# Designing a nanobody against GmhB

The surface this nanobody covers on GmhB, a D-glycero-D-manno-heptose 1,7-bisphosphate phosphatase from Nostocales, combines helices, strand edges and loops, with greasy side chains set among charged ones.

Target sequence: MKSLEDAIAEQQYTLELIPQLEAVYFCPDMKGLVVYRVTRNDAVKLADHTPDGEFLEEKFRYRKPGAGMIFRASIDFDIDLTKSWMIGDRDEDEKAAKAAGVNFMPAEIWHMRFTPGMYEIRQATQSQLEFLEGINLN

Starting nanobody: QVQLQESGGGLVQAGGSLRLSCAVSGIDASKYIMYWYRQAPGKQRELVAIIVSDDITGYADSAKGRFTISRDNTKNTVYLQMDNLKPEDTAVYYCNASRRGPEYWGQGTQVTVSS

Backbone model:
């Protein structure tokens, strides 16, 4: 069984390997009441909301389809959510992005960004293609 | 030294209104997720309202439609406008600021709603 300290150390090691990442947020509890933010310099338990679940607006919950971790990250790093993209492979990822007002990119399309002809063939929207083109040309 | 100071509580008749203020010093409230909580005697503390930005606010079911959270960044102050108050709204109300690191709490302000 992996301890919380072991999980934090794994995320800090991941951050060392991938310098482009700023932080990792994870929710270790099944009810979605607790979230940790891990950076290269620290790991912090963040405040949860109500313990009784009276906070009924799903968009603020830390577990997806709630957007709580997205809102948290936006404050922590001064992110403009309207200019940001979330990449995910599940319906709840897309629902979390919509709740936060963040643009959504299916992980399948994101992975195709090194295969220029492939995403032209399928379900990519025009805005998704324009974002990918901007990254590849810069 | 961070300080959150609630004010605006008091005694009000059912159906009345109060506006709570949370004056913030030592931090910039606009850079924090700000919350209002309340705690009635013998009850657990419960979330009432959240503000992430001026456009991103949320409320507990018990407060929705009656309470409005807002923020005045020029005064570094968060507000909770409480309308159509009911006796079950009687509690100590606390503001809370959360960002990186530990969260900050105010001392609370008492709201008492008479029937």
């Amino acid at each position: 069984m992996k301890s919380l300290e072991d999980a934090i150390a794994e995320q800090q090691y991941t951050l060392e390997l991938i310098p482009q990442l700023e932080a990792v947020y994870f929710c270790p509890d099944m009810k979605g009441l607790v979230v940790y933010r891990v950076t290269r310099n620290d790991a912090v338990k963040l405040a949860d909301h109500t313990p009784d679940g009276e906070f009924l607006e799903e968009k603020f919950r830390y577990r997806k389809p709630g957007a709580g971790m997205i809102f948290r990250a936006s404050i922590d790093f001064d992110i403009d959510l309207t200019k940001s993209w979330m990449i995910g492979d599940r319906d709840e990822d897309e629902k979390a992005a919509k709740a936060a007002g963040v643009n959504f990119m299916p992980a399948e399309i994101w992975h195709m960004r090194f295969t220029p002809g492939m995403y032209e063939i399928r379900q990519a929207t025009q805005s998704q293609l324009e974002f990918l083109e901007g990254i590849n040309l810069n | 030294q961070v300080q959150l100071q609630e004010s605006g509580g008091g005694l009000v008749q059912a159906g009345g209104s109060l506006r709570l203020s949370c004056a913030v010093s030592g931090i910039d409230a606009s850079k924090y997720i700000m919350y209002w909580y309340r705690q009635a005697p013998g009850k657990q503390r419960e979330l009432v309202a959240i503000i992430v930005s001026d456009d991103i606010t949320g409320y507990a079911d018990s407060a929705k439609g009656r309470f409005t959270i807002s923020r005045d960044n020029t005064k570094n102050t968060v507000y909770l406008q409480m309308d159509n108050l009911k006796p079950e709204d009687t509690a100590v109300y606390y503001c809370n600021a959360s960002r990186r690191g530990p969260e900050y709490w105010g001392q609370g302000t008492q709201v008492t709603v008479s029937s």

Every structure and outcome here is computed, with effects judged by comparing modelled interfaces rather than by measurement. Numbering runs sequentially along each chain, without an antibody scheme. All changes are in the binder, and each round is compared with the current lead, the best design so far.

## Round 1: A29S + R99K

Binder A29 in CDR1 has no steady contact. R99 in CDR3 hydrogen-bonds with target R72 and the I75 backbone, rests against I75 and forms a salt bridge with D78. Does A29S + R99K help, hurt or do neither?

Prediction: It helps, and the variant becomes the current lead. K99 preserves those interactions, S29 makes none, and binder R100 now reaches target F77. Lysine may fit this spot better, though the changes are not tested separately.

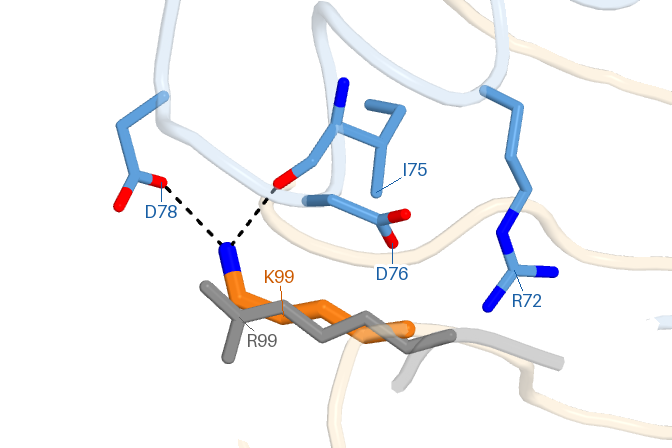
R99K beside target R72, I75, D76 and D78, with the old side chain gray, the new one orange and target residues blue. Each close-up shows one of several predicted models, with close polar atoms joined by dashes; only those that persist from model to model count as bonds in the text.

## Round 2: D54N + K99R

Binder D54 in CDR2 has no steady partner, while K99 engages target R72, I75 and D78. Would D54N + K99R be expected to mature affinity?

Prediction: No, it erodes affinity. N54 remains unengaged, R99 lacks the D78 salt bridge, and binder R100 leaves target R37. Arginine makes that bridge in the starting design, so its loss may depend on context.

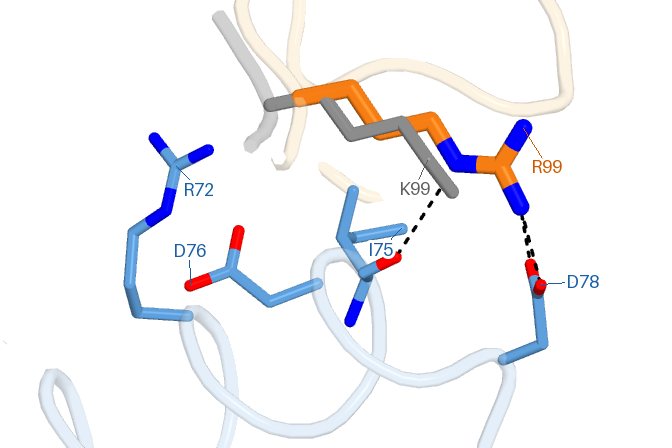
K99R with target R72, I75, D76 and D78.

## Round 3: I50V + I56L

In CDR2, binder I50 lies against target L56 and F60, and I56 against F60 and F71. What is the net effect of I50V + I56L on modelled binding?

Prediction: A net loss. Both replacements keep their partners, but binder K99 loses its hydrogen bond to target I75, and R100 its contact with R37. Altered side-chain shapes may reseat the binder enough to disturb CDR3.

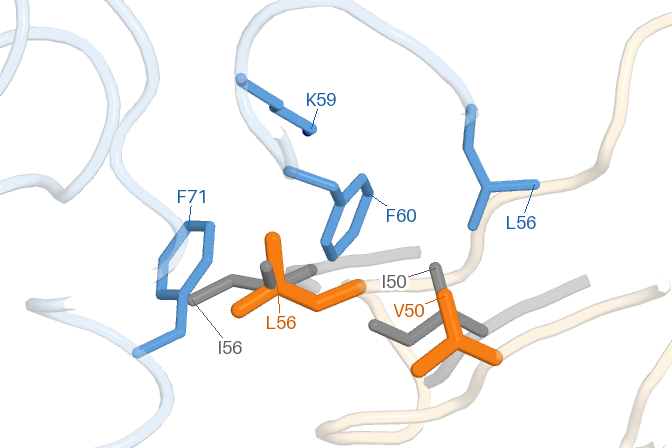
I50V + I56L with target L56, K59, F60 and F71.

## Round 4: I33E + R100Q

Binder I33 in CDR1 touches target R72 and I75. R100 in CDR3 meets R37, D76 and F77, and its backbone hydrogen-bonds to D76. Is I33E + R100Q helpful, harmful or neutral?

Prediction: Harmful. Q100 gains a hydrogen bond to target R37 but gives up F77 and the bond to D76. E33 keeps its neighbours without forming a salt bridge to R72, so its charge may sit uncompensated beside greasy I75.

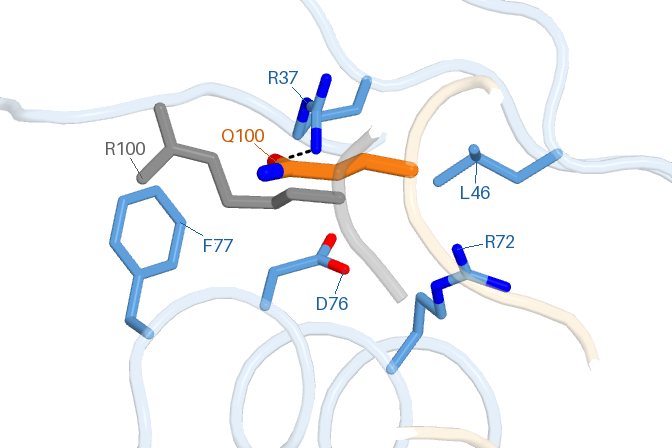
R100Q with target R37, L46, R72, D76 and F77.

## Round 5: G58K + R100L

Binder G58 in CDR2 grazes target L56, E57 and F60, while R100 contacts R37, D76 and F77. Should G58K + R100L count as maturing predicted affinity?

Prediction: No, it erodes affinity sharply. No reliable pose emerges, so there are no new contacts to read. Lysine may need room that glycine does not, although L100 could also contribute.

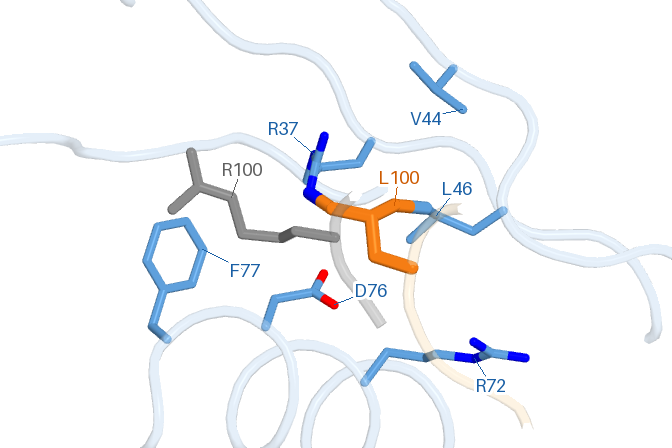
R100L with target R37, V44, L46, R72, D76 and F77.

## Round 6: M34S + K99R

Binder M34 in CDR1 makes no lasting target contact, and K99 holds R72, I75 and D78. Where does M34S + K99R leave modelled binding overall?

Prediction: At a net loss. R99 keeps the D78 bridge and I75 hydrogen bond but loses its R72 bond and I75 packing, while binder V52 gains target F60. S34 has no partner. Position 34 usually faces a nanobody's core, so shrinking it could loosen CDR1.

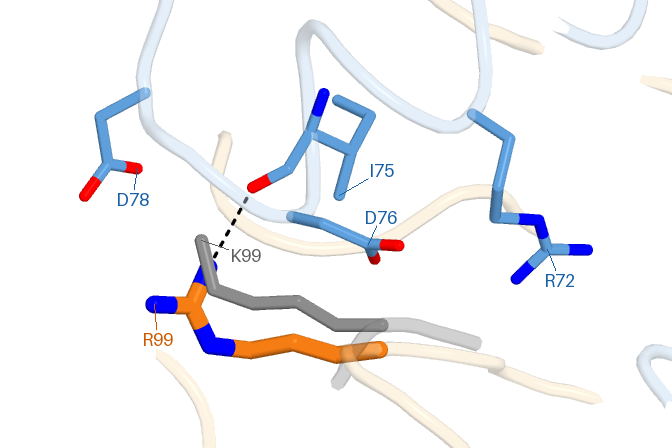
K99R near target R72, I75, D76 and D78.

## Round 7: S98W + K99E

Binder S98 in CDR3 hydrogen-bonds to target R72, next to K99 and its contacts with R72, I75 and D78. Does S98W + K99E help, hurt or make no difference?

Prediction: It hurts. The pose shifts, with W98 against target L46, A47 and R72, and E99 disengaged. Binder R100 loses R37 and D76, while K31 takes over the D78 bridge. Added bulk and repulsion between E99 and D78 are both plausible causes.

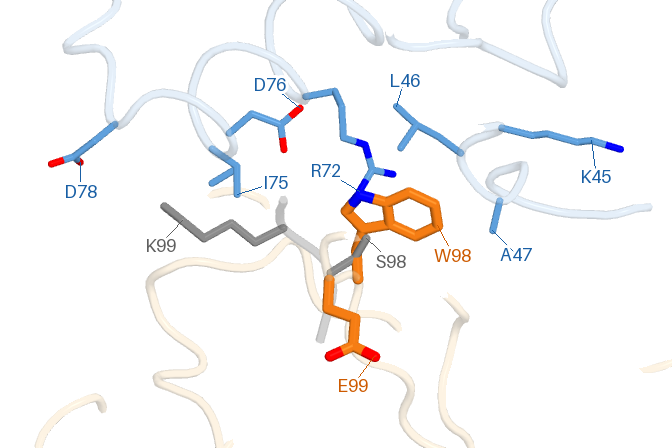
S98W + K99E with target K45, L46, A47, R72, I75, D76 and D78.

## Round 8: S98D + K99R

Again, binder S98 bonds to target R72, and K99 engages R72, I75 and D78. Would S98D + K99R be predicted to mature affinity?

Prediction: No, affinity declines. D98 forms a salt bridge with target R72 and a hydrogen bond to H49. Binder Y35 and L47 also reach H49, and R100 bonds to R37, but R99 lacks the D78 bridge. With so many gains, the contacts do not readily explain the result.

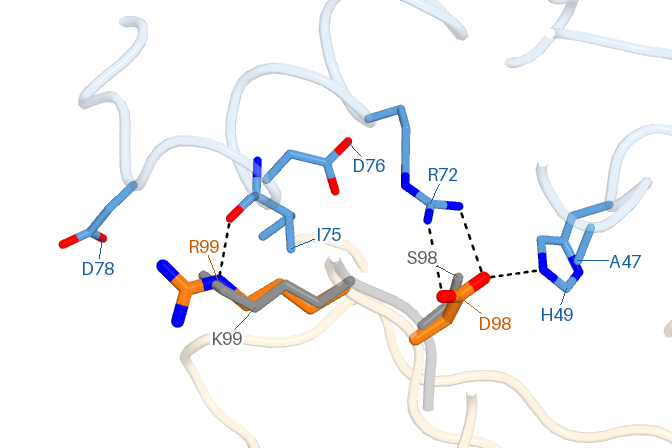
S98D + K99R with target A47, H49, R72, I75, D76 and D78.

## Round 9: Y32M + I33D

In CDR1, binder Y32 only brushes target I75, whereas I33 sits against R72 and I75. What is the net effect of Y32M + I33D on predicted binding?

Prediction: A large net loss, with no dependable pose. As with glutamate in round 4, an acid at 33 may suit target I75 poorly, though Y32M could share responsibility.

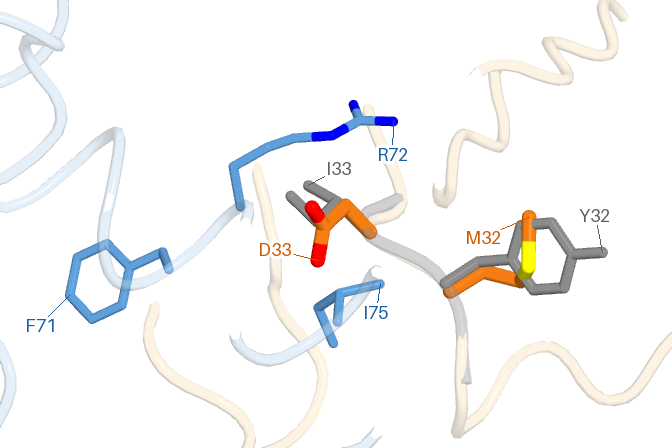
Y32M + I33D laid onto the lead's pose, with target F71, R72 and I75.

## Round 10: Y32G + Y59W

Binder Y32 skims target I75, and Y59 in CDR2 lightly touches F55, L56 and E57. Is Y32G + Y59W a help, a hindrance or neutral?

Prediction: A hindrance. G32 stays marginally near I75, and W59 only grazes L56. Binder K99 loses its R72 bond, I75 packing and D78 bridge, although K31 picks up D78 and the S98 backbone bonds to R72. Y32 may help shape the neighbouring loops.

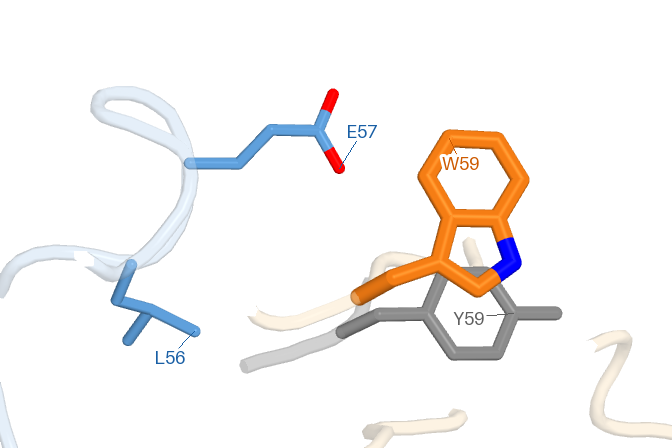
Y59W with target L56 and E57.

## Round 11: Y32F + V52M

Binder Y32 makes slight contact with target I75, and V52 in CDR2 nestles against helical F71 and I75. Would Y32F + V52M be expected to mature affinity?

Prediction: No, affinity falls steeply, and the model finds no convincing pose. Methionine may fit poorly where compact valine sits, but losing the Y32 hydroxyl could matter too.

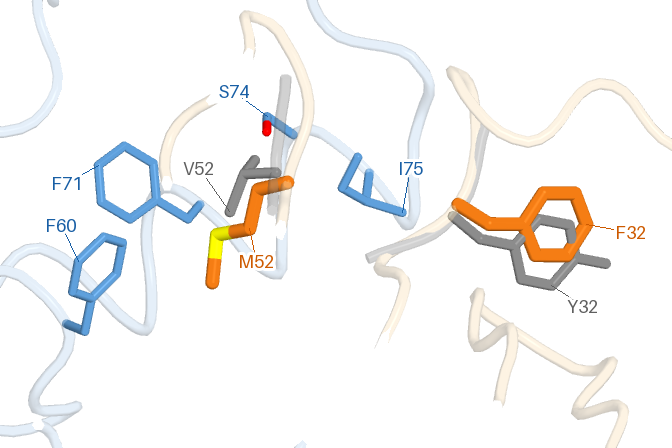
Y32F + V52M with target F60, F71, S74 and I75.

## Round 12: V52P + R100N

Binder V52 contacts target F71 and I75, while R100 contacts R37, D76 and F77. How does modelled binding change overall with V52P + R100N?

Prediction: A large net loss, again without a trustworthy pose. Proline may distort the CDR2 backbone, and asparagine offers little surface to replace arginine's contacts.

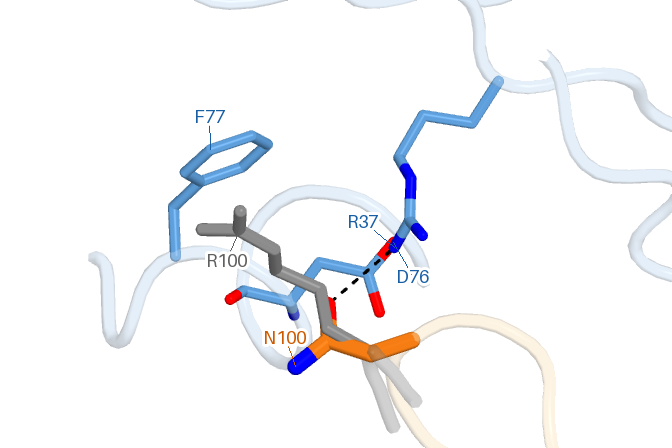
R100N with target R37, D76 and F77.

## Round 13: I50N + R100F

Binder I50 rests against target L56 and F60, and R100 against R37, D76 and F77. Does I50N + R100F help, hurt or do neither?

Prediction: It helps greatly, and the variant becomes the current lead. N50 keeps the same partners. F100 settles among target Y25, V35, Y36, R37, V44, K45, L46 and R72, a pocket formed largely by strands. Binder Y35 gains H49 and a hydrogen bond to R72. K99 loses its polar contacts, with K31 now bridging to D78. Burying the ring probably drives the gain, though N50's share is unknown.

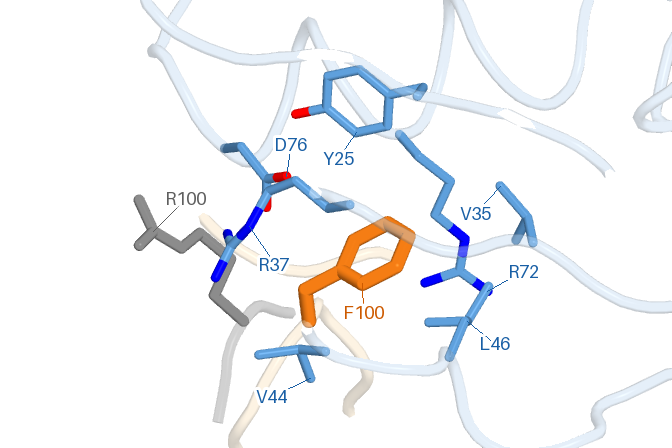
R100F with target Y25, V35, R37, V44, L46, R72 and D76, the earlier binder laid onto the variant's pose.

## Round 14: I56V + G101I

Binder I56 lies against target F60 and F71, and G101 in CDR3 grazes V44. Should I56V + G101I count as maturing predicted affinity?

Prediction: No, it erodes affinity severely. V56 keeps both partners, I101 presses against V44 and F100 adds D76, while binder Y35 loses H49. These contacts hardly explain so large a drop. CDR3 may need glycine's flexibility, or valine may cover the target's rings less well.

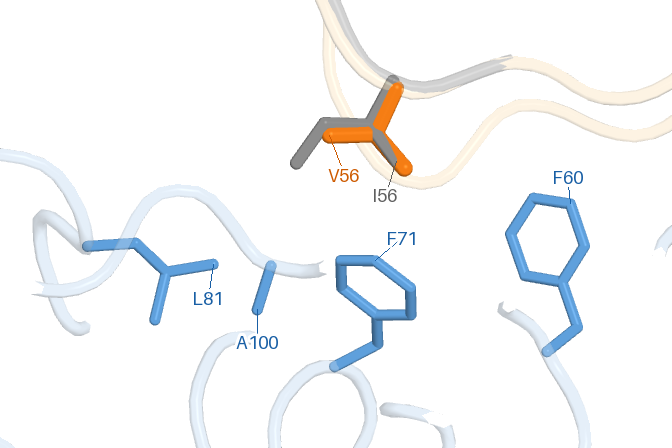
I56V with target F60, F71, L81 and A100.

## Round 15: G58K + F100R

Binder G58 skirts target L56, E57 and F60, while F100 fills the pocket around Y25 and V44. What is the net effect of G58K + F100R on modelled binding?

Prediction: A large net loss, with no credible pose. Restoring arginine probably forfeits the ring's pocket contacts. Earlier leads dock with R100, however, so G58K is also suspect.

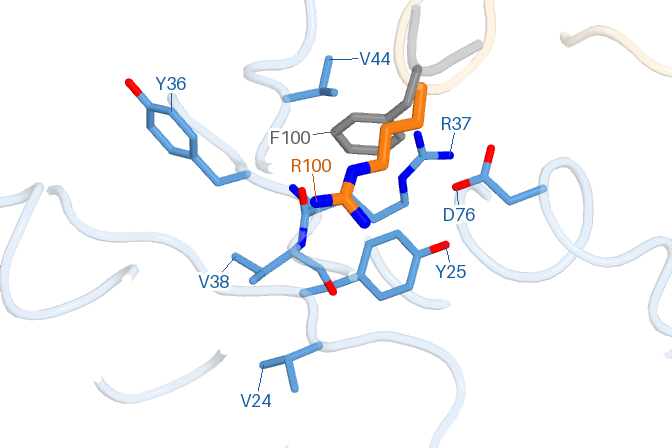
F100R laid onto the lead's pose, with target V24, Y25, Y36, R37, V38, V44 and D76.

## Round 16: G58M + E103M

Binder G58 lightly meets target L56, E57 and F60, and E103 in CDR3 brushes A47 and H49. Is G58M + E103M helpful, harmful or neutral?

Prediction: Very harmful, leaving the pose unresolved. Uncharged methionine at 58 accompanies the same result as lysine, suggesting limited space, although each replacement comes with another change.

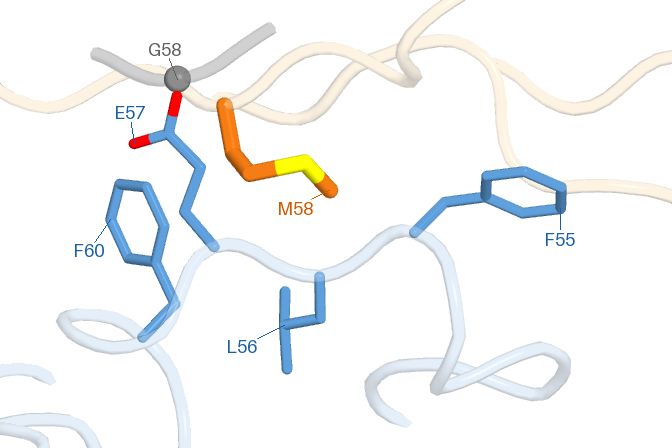
G58M with target F55, L56, E57 and F60.

## Round 17: N96S + F100Y

Binder N96 in CDR3 has no steady partner, and F100 occupies the pocket around target Y25 and V44. Would N96S + F100Y be expected to mature affinity?

Prediction: No, affinity drops sharply. S96 remains unengaged, and Y100 retains only target R37, V44 and L46. Binder I33 and Y35 lose R72, while K99 trades I75 packing for a bond to R72. The added hydroxyl may keep the ring from seating deeply, though an indirect effect of N96S is possible.

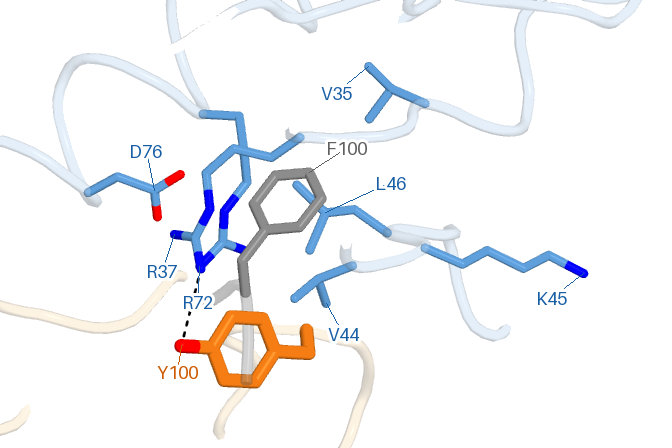
F100Y with target V35, R37, V44, K45, L46, R72 and D76.

## The resulting design

The best design comes from round 13 and carries A29S + I50N + R99K + R100F. It is predicted to bind far better than the start, with moderate confidence in its interface.

Final nanobody: QVQLQESGGGLVQAGGSLRLSCAVSGIDSSKYIMYWYRQAPGKQRELVANIVSDDITGYADSAKGRFTISRDNTKNTVYLQMDNLKPEDTAVYYCNASKFGPEYWGQGTQVTVSS

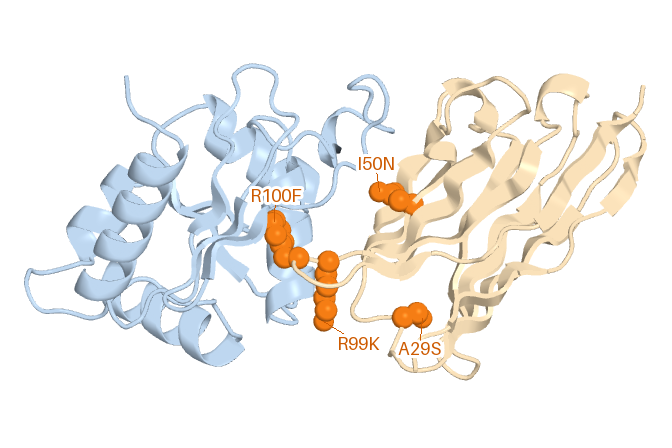
The whole final complex, with the target pale blue, the binder pale orange and side chains that differ from the start as orange spheres.

## What this target wants from a binder

The predictions favor phenylalanine at binder position 100, in the pocket around target Y25, V35, V44 and L46. They also favor branched hydrophobic residues at I33, V52 and I56, which together cover target F60, F71 and I75. Polar asparagine is tolerated at 50. Binder Y35 and S98 supply hydrogen bonds to target R72, K31 supplies a positive charge for D78, and K99 rests against I75.

The predictions disfavor acids at 33 and 99, long side chains at 58, replacing Y32 or V52, and tyrosine at 100. Because every change is tested in a pair, these are tendencies rather than isolated effects.